The target is a GIY-YIG nuclease family protein from Gammaproteobacteria, or possibly one domain of it. The site spans several helices and their neighboring loops, mixing hydrophobic side chains with lysines and arginines.

Target sequence: MEYITYRIKDPRDGVPVYVGQTEDFEKRKKQHIRRAKKSLSKTKTFDIKVYLFLLYSEGCDPEFEIVDVKPTEDESLESEVSWVKKTVESGFPVLNRWRAHRSIVNQRFTSNEFKQYFCARFPAEKVINYAPSAPGVAKLRRS

The starting design is a 91-residue minibinder that meets this site with two helices: SEEYTDEELERAQEVFVDTLEEILYYAAITSDPEDKAVLARLYSALMDAGFDLWAFQFGGTDLAELQAIADALERVRRELEEFERRVRRRQ

Here is the predicted structure of the unmutated complex.
Amino acid sequence: MEYITYRIKDPRDGVPVYVGQTEDFEKRKKQHIRRAKKSLSKTKTFDIKVYLFLLYSEGCDPEFEIVDVKPTEDESLESEVSWVKKTVESGFPVLNRWRAHRSIVNQRFTSNEFKQYFCARFPAEKVINYAPSAPGVAKLRRS
Amino acid sequence: SEEYTDEELERAQEVFVDTLEEILYYAAITSDPEDKAVLARLYSALMDAGFDLWAFQFGGTDLAELQAIADALERVRRELEEFERRVRRRQ
Repeated sequence: MEYITYRIKDPRDGVPVYVGQTEDFEKRKKQHIRRAKKSLSKTKTFDIKVYLFLLYSEGCDPEFEIVDVKPTEDESLESEVSWVKKTVESGFPVLNRWRAHRSIVNQRFTSNEFKQYFCARFPAEKVINYAPSAPGVAKLRRS
Repeated sequence: SEEYTDEELERAQEVFVDTLEEILYYAAITSDPEDKAVLARLYSALMDAGFDLWAFQFGGTDLAELQAIADALERVRRELEEFERRVRRRQ
């Protein structure tokens, strides 16, 4: 059994924004992509789905990077935490929501730093001027 | 201080998501530079309040704090509604 730790990277500069764990990487990758191209219904907050939705509205495809493989689920969950820590220590806050991951991010970044960092990833003038023809956006409004 | 309800949190989340989708919709179909500037300002205000909502979900319990975030989100939604009325009048 192979358990995979992966990161999702912003294609615009290669910056990692999310760390994930899965036993089926191709299925999980397709799931992230499918969700990001749909309506944001069921989304509760700004998270990886909103981030990817905004990337697609700008015509950018996210990059997926395998960073570790483990034979057991327990080792894989430890690997995921380790890679969250490694990513944060390199200066990159991540959009992971699980409490243990949030604790790691919050030790390095204040809420204001986190907000300012992610707001800067999607400057208003670029979002508004590069939003045409995003696959999911045309489906958001039907009379 | 009072604690917030699940319904109050869910309302704020819904306003954030719906307003974001509507701003992006109008951005995709709007060519007028002044209209784009209004949408950019509304997007910036929405994202600021949206991240306040994100941070609130991980530690906030105070209804007054949630109400302040919700009021900011509702203000953006109402300004977007005014924008929509102006655009419709030009048709």

All structures and outcomes here come from computation, and none has been measured in an experiment. Each variant is built on the best design so far, the baseline, and compared with it. Swaps always refer to binder residues.

## Variant 1: Leu39→Asn, Tyr43→Leu, Asp48→Gly

In helix 2, Leu39 touches target Ile128, Tyr43 hydrogen-bonds to the backbone of target Phe122, and Asp48 pairs with target Lys115. The prediction flags a large affinity loss, so the baseline stays. Asn39 makes no steady contact, and both polar links disappear. Putting an amide beside the hydrophobic Ile128 may contribute, though the swaps aren't separated.

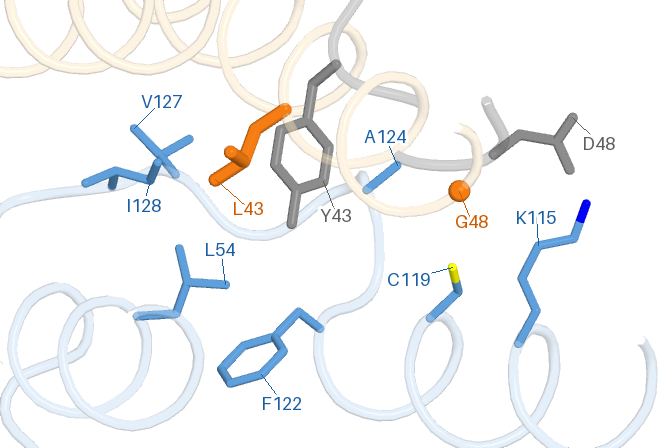
Tyr43→Leu and Asp48→Gly near target Lys115, Phe122 and Ile128, with old side chains gray, new ones orange and target residues blue. In every panel, a dashed line is a polar contact in that particular model; the description keeps to bonds found in a majority of the models.

## Variant 2: Glu21→Met, Gln57→Tyr

Glu21 in helix 1 hydrogen-bonds to target Ser39 and Leu40, and Gln57 in helix 2 to target Thr45. This variant is predicted to bind about equally and isn't kept. Met21 rests against target Leu40, Phe53 and Leu140, while Tyr57 bonds to target Arg97, plausibly offsetting the lost bonds.

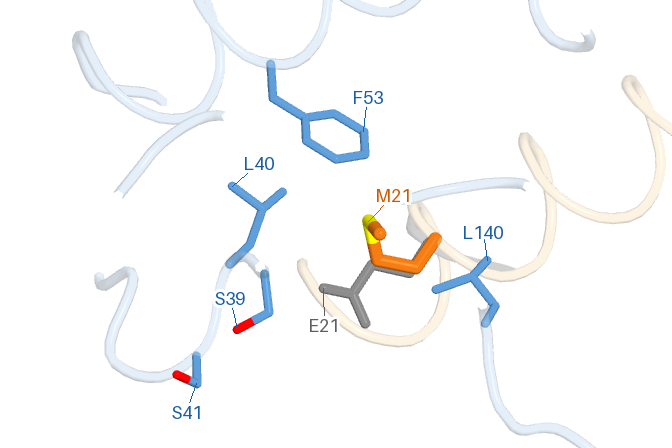
Glu21→Met beside target Ser39, Leu40, Phe53 and Leu140.

## Variant 3: Leu20→Glu, Phe51→His

Leu20 in helix 1 touches target Leu40, and Phe51 in helix 2 sits among target Phe46, Phe114 and Phe118. These swaps yield a far looser binder in the model and are dropped. No reliable complex emerges, probably because polar groups suit these hydrophobic surroundings poorly.

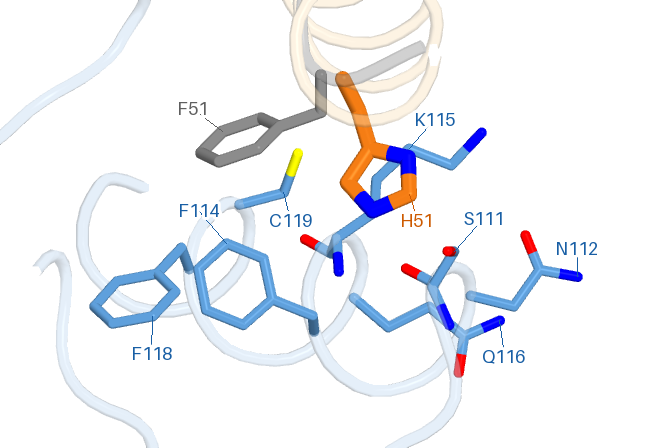
Phe51→His, overlaid on the baseline pose, near target Phe114, Lys115 and Phe118.

## Variant 4: Lys36→Asn, Leu39→Val, Ala55→Val

Along helix 2, Lys36 and Leu39 contact target Ile128, with Lys36 also bonding to its backbone, and Ala55 grazes target Ser111. What the swaps produce is weaker predicted binding, so the baseline holds. Asn36 and Val39 still reach Ile128, without the hydrogen bond, and Val55 meets Ser111. The shorter side chains may cover Ile128 less well, and valine is a poorer helix former.

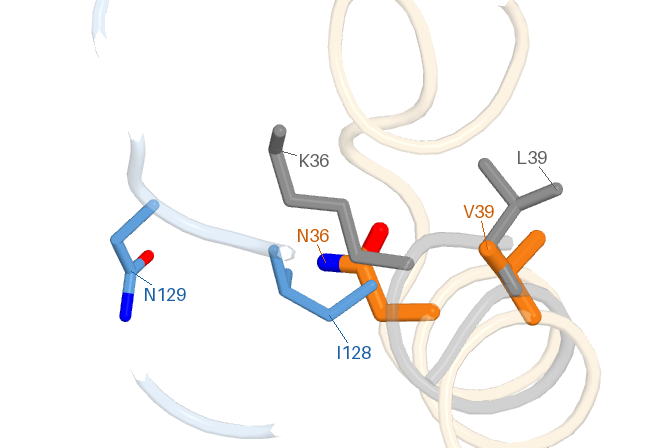
Lys36→Asn and Leu39→Val by target Ile128 and Asn129.

## Variant 5: Glu21→Gly, Lys36→Tyr, Phe51→Val

Glu21 bonds to target Ser39 and Leu40, Lys36 bonds to target Ile128, and Phe51 occupies the target's phenylalanine cluster. Following these swaps, the binder is expected to bind far less tightly, and none is kept. Gly21 and Tyr36 lose those bonds, and Val51 falls short of target Phe118 and Cys119. An underfilled cluster is one likely cost.

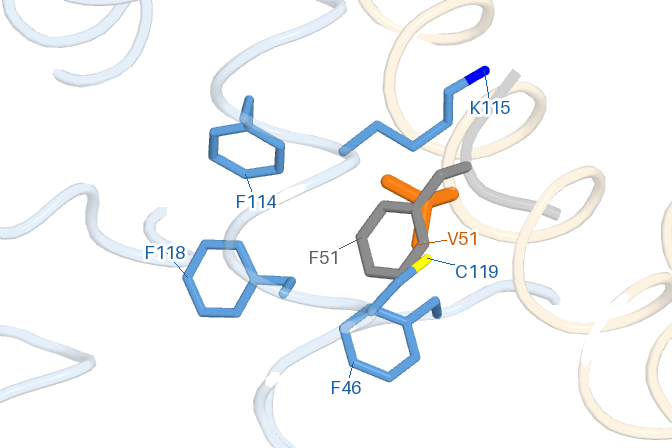
Phe51→Val among target Phe46, Phe114, Phe118 and Cys119.

## Variant 6: Tyr25→Asn, Asp48→Leu

Tyr25 in helix 1 leans on target Arg141, and Asp48 forms a salt bridge with target Lys115. In the modelled complex, this variant binds about as favorably as the baseline, which stays. Both new residues touch the same partners, suggesting that neither the ring nor this salt bridge is essential.

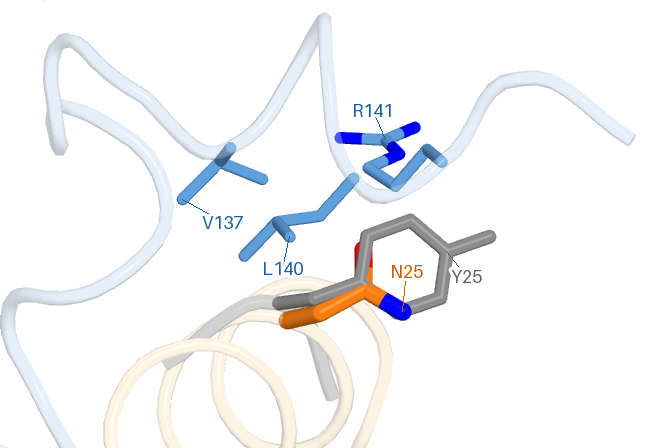
Tyr25→Asn near target Val137, Leu140 and Arg141.

## Variant 7: Glu22→Thr, Ala40→Ile, Tyr43→Leu

Glu22 in helix 1 pairs with target Arg141. Ala40 and Tyr43 together cover target Ala124, Val127 and Ile128. The prediction flags little change in affinity, and the swaps aren't adopted. Thr22 loses the salt bridge, but Ile40 and Leu43 keep the hydrophobic patch covered, which may make up for the tyrosine's lost hydrogen bond.

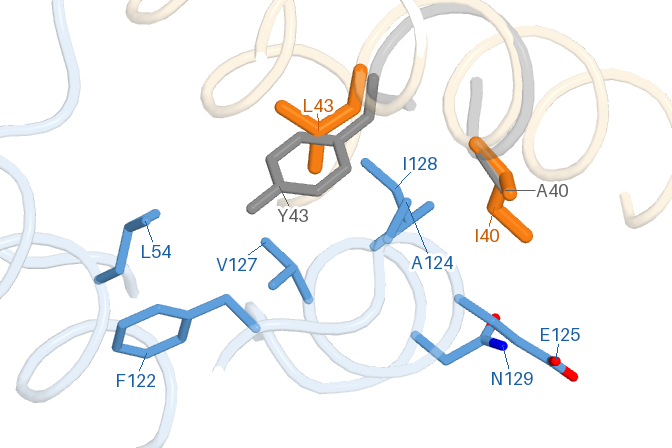
Tyr43→Leu and Ala40→Ile by target Ala124, Val127 and Ile128.

## Variant 8: Ala28→Gly, Ser44→Thr

Ala28 in helix 1 skims target Ala131 and Pro132, and Ser44 in helix 2 just reaches target Ala124. The variant is computed to bind about equally, leaving the baseline in place. Both contacts remain faint, so these positions probably contribute little.

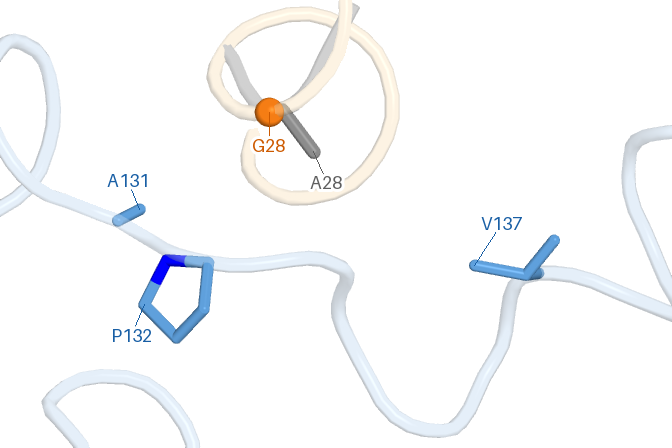
Ala28→Gly near target Ala131 and Pro132.

## Variant 9: Gln13→Glu, Phe16→Ile

In helix 1, Gln13 touches target Lys44, and Phe16 lies against target Thr45 and Phe46. Together the swaps yield a tighter predicted binder, which becomes the baseline. Glu13 bonds to the Phe46 backbone and forms a salt bridge with target Arg97. Ile16 keeps contact with Phe46, and binder Val17 now joins it. The new charge pair is an appealing explanation, but the smaller Ile16 could also help the helix settle against this loop.

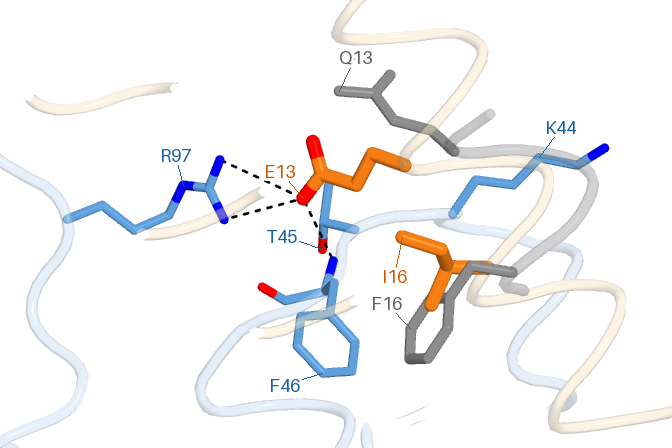
Gln13→Glu and Phe16→Ile with target Lys44, Thr45, Phe46 and Arg97.

## Variant 10: Ala27→Leu, Leu39→Gln, Phe58→Val

Ala27 in helix 1 and Leu39 both contact target Ile128, while Phe58 in helix 2 rests on target Arg97 and Arg102. What comes out is far weaker predicted binding, and the set is discarded. The binder can't be placed reliably, so crowding or added polarity around Ile128 is only a guess.

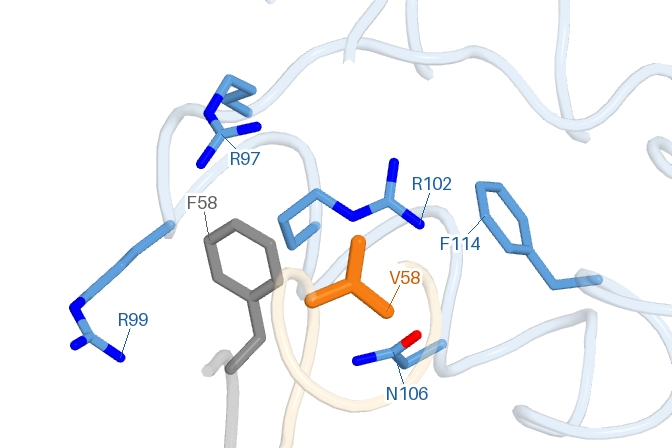
Phe58→Val, overlaid on the baseline pose, near target Arg97 and Arg102.

## Variant 11: Asp48→Ser, Gly59→Asn

Asp48 pairs with target Lys115, and the loop residue Gly59 has no stable partner. Following these swaps, the binder is expected to bind about as tightly as the baseline, which is retained. Ser48 hydrogen-bonds to Lys115, apparently an adequate substitute, and Asn59 only brushes target Asn106 and Ser111.

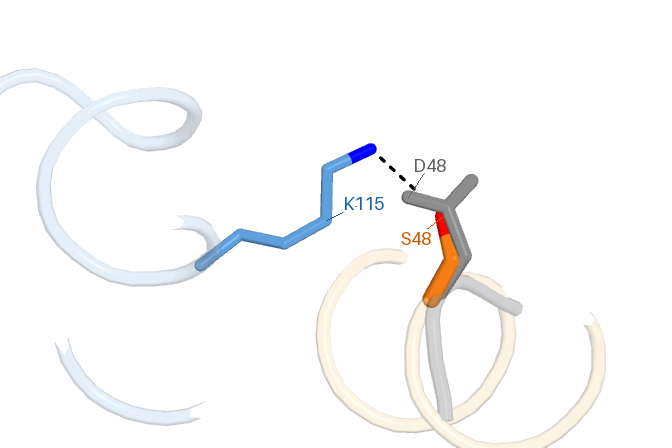
Asp48→Ser beside target Lys115.

## Variant 12: Glu13→Asn, Trp54→Asp

Glu13 links to target Phe46 and Arg97. Trp54 in helix 2 nestles among target Phe46, Asp47, Leu95, Arg97, Arg102 and Phe114. In the model, this variant binds far less favorably and is dropped. Its pose is uncertain, but a small carboxylate probably replaces the ring poorly, and Asn13 cannot form a salt bridge.

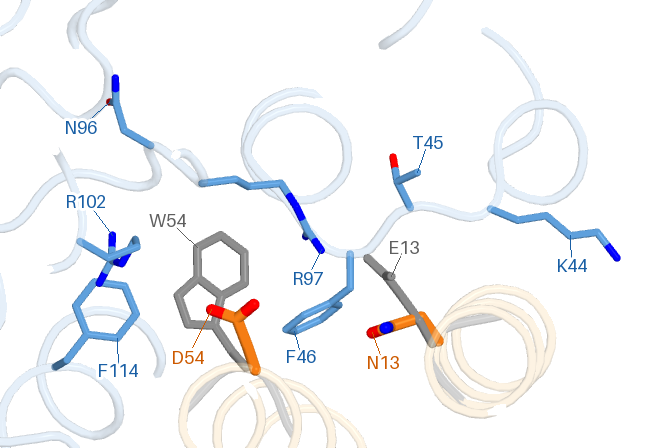
Trp54→Asp and Glu13→Asn, overlaid on the baseline pose, near target Phe46, Arg97 and Phe114.

## Variant 13: Leu39→Val, Ala40→Asn, Trp54→Asn

Leu39 touches target Ile128, Ala40 touches target Ala124, and Trp54 fills the pocket by target Leu95 and Phe114. The prediction flags a large affinity loss, so the baseline stands. There is no dependable structure to inspect, though thinning two hydrophobic contact areas at once is a plausible cause.

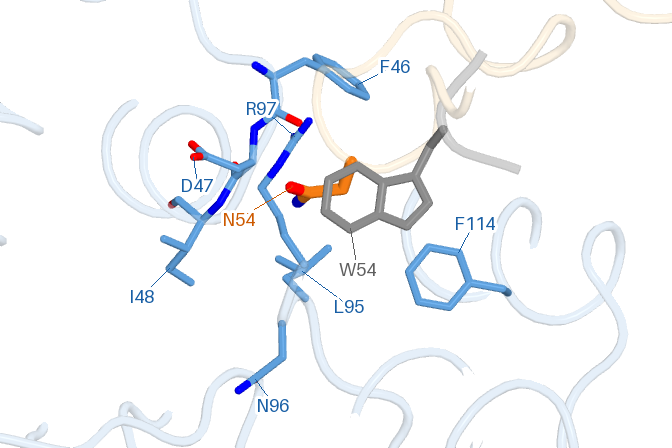
Trp54→Asn, overlaid on the baseline pose, near target Phe46, Leu95 and Phe114.

## Variant 14: Glu14→Gln, Tyr25→Leu

In helix 1, Glu14 contacts target Lys44 and Tyr25 contacts target Leu140. The variant is predicted to bind about equally and isn't carried forward. Both contacts survive, and Gln14 adds a bond to the backbone of target Ser41. Binder Asp18 and Asp48 lose their salt bridges, so gains and losses may cancel.

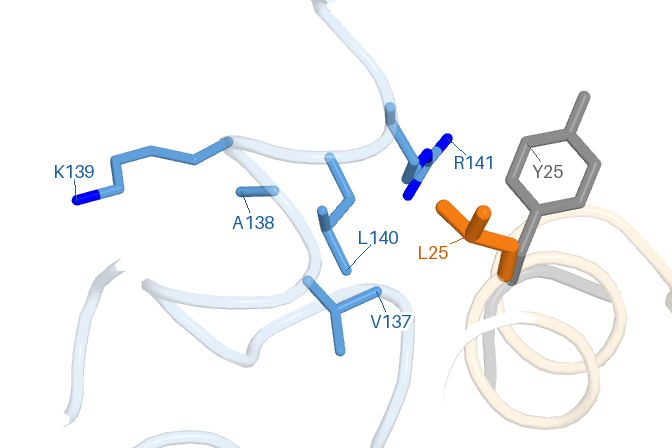
Tyr25→Leu near target Leu140 and Arg141.

## Variant 15: Tyr43→Ala, Ala55→Ser, Gln57→Met

Tyr43 bonds to target Phe122 and covers target Ala124 and Val127. Ala55 and Gln57 only graze target Ser111 and Arg97, respectively. These swaps yield a far looser modelled binder and are set aside. Ser55 and Met57 stay peripheral, while Ala43 hardly reaches the target, making lost bulk at 43 the likeliest cause.

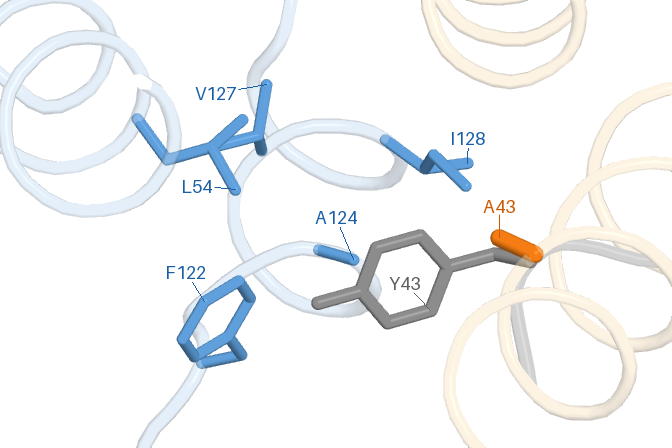
Tyr43→Ala by target Phe122, Ala124 and Val127.

## Variant 16: Asp48→Ser, Asp52→Glu, Trp54→Phe

Both helix 2 aspartates pair with target Lys115, and Trp54 occupies the pocket by target Leu95 and Phe114. What the swaps produce is tighter predicted binding, and all three enter the baseline. Ser48 still touches Lys115, Glu52 keeps its salt bridge, and Phe54 retains the tryptophan's partners except target Phe46. Ser48 made little difference in variant 11, so a better-fitting ring or the glutamate's longer reach may be responsible.

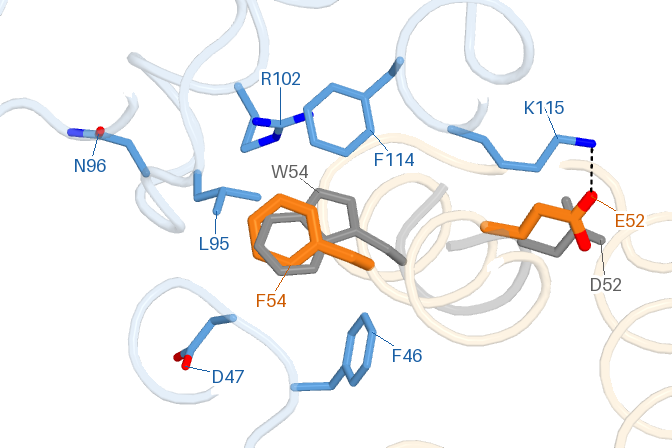
Trp54→Phe and Asp52→Glu with target Leu95, Arg102, Phe114 and Lys115.

## Variant 17: Ser44→Ala, Phe58→Asn

Ser44 skims target Ala124, and Phe58 lies against target Arg97 and Arg102. In the computed complex, this variant binds about as favorably as the baseline, which stays. Ala44 and Asn58 make only glancing contacts, suggesting that the ring at 58 is dispensable.

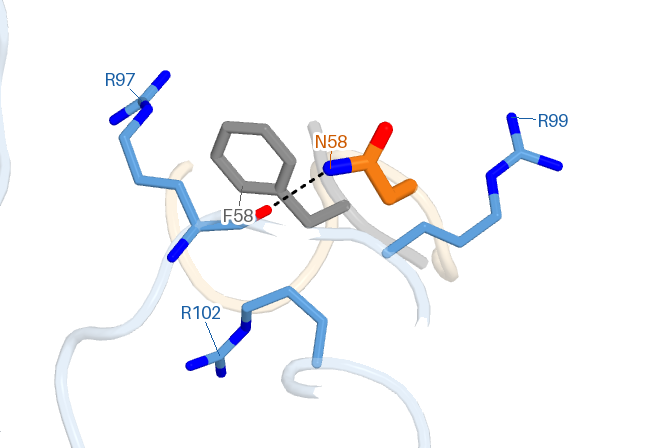
Phe58→Asn near target Arg97, Arg99 and Arg102.

## Variant 18: Tyr43→Phe, Met47→Ile

Tyr43 bonds to target Phe122 and covers target Ala124, Val127 and Ile128. One turn along, Met47 touches target Phe46. Following these swaps, the binder is expected to bind far less tightly, and neither is kept. No trustworthy pose results. The missing hydroxyl or the branched Ile47 could each play a part.

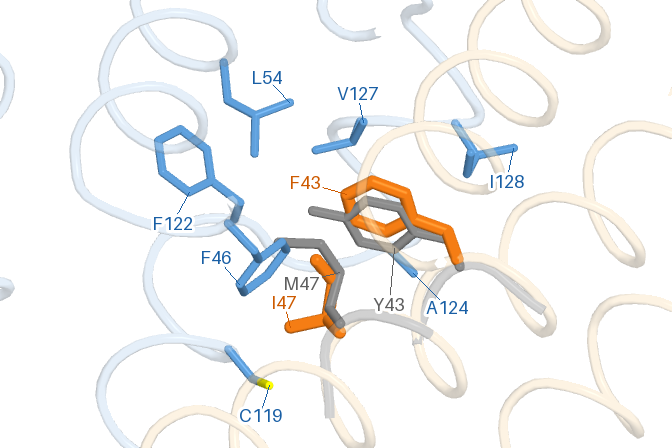
Tyr43→Phe and Met47→Ile, overlaid on the baseline pose, near target Phe46, Phe122 and Val127.

## Variant 19: Tyr43→Phe, Ser44→Ala, Ala55→Val

Tyr43 bonds to the backbone of target Phe122, Ser44 grazes target Ala124, and Ala55 sits against target Ser111. The prediction flags a large affinity loss, again without a reliable pose, and the baseline holds. Phe43 is the common suspect with variant 18, yet Leu43 also lacks a hydroxyl and was tolerated alongside Ile40. Val55 appeared in the weaker variant 4 too, so the cause is unresolved.

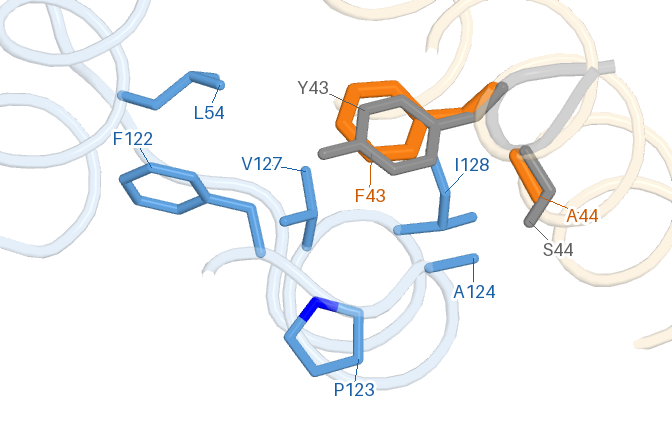
Tyr43→Phe and Ser44→Ala, overlaid on the baseline pose, near target Phe122, Ala124 and Ile128.

## What the target wants

The best design overall combines variants 9 and 16, carrying Gln13→Glu, Phe16→Ile, Asp48→Ser, Asp52→Glu and Trp54→Phe: SEEYTDEELERAEEVIVDTLEEILYYAAITSDPEDKAVLARLYSALMSAGFELFAFQFGGTDLAELQAIADALERVRRELEEFERRVRRRQ

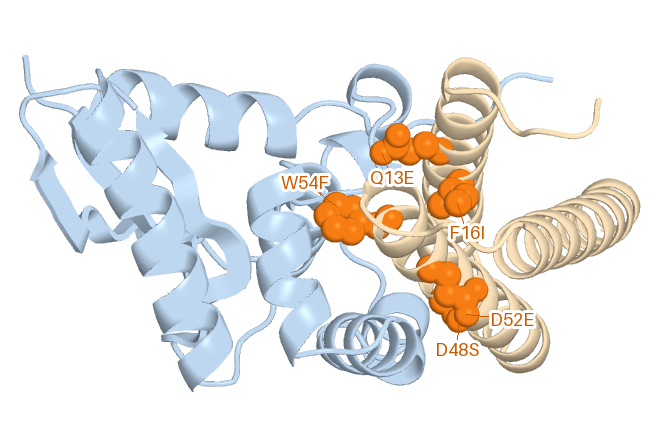
The whole final complex, with the target pale blue, the binder pale orange and side chains that differ from the start as orange spheres.

The predictions favor an aromatic center, with binder Phe51 in the target's phenylalanine cluster and a ring at 54 beside target Leu95 and Phe114. Around it, they favor acidic side chains that reach positive charges: Glu13, accompanied by Ile16, for target Arg97, and Glu52 for target Lys115. At the target's Ala124, Val127 and Ile128 patch, they favor Leu39 and a bulky residue at 43, where tyrosine is the safest choice.

Binder positions 14, 22, 25, 28, 44, 48, 57, 58 and 59 each accept at least one swap with little predicted effect. The changes to avoid are polar or small replacements at 39, 51 and 54, alanine or phenylalanine at 43, and probably a charge at 20. Every variant combines several swaps, so these single-position preferences remain inferences.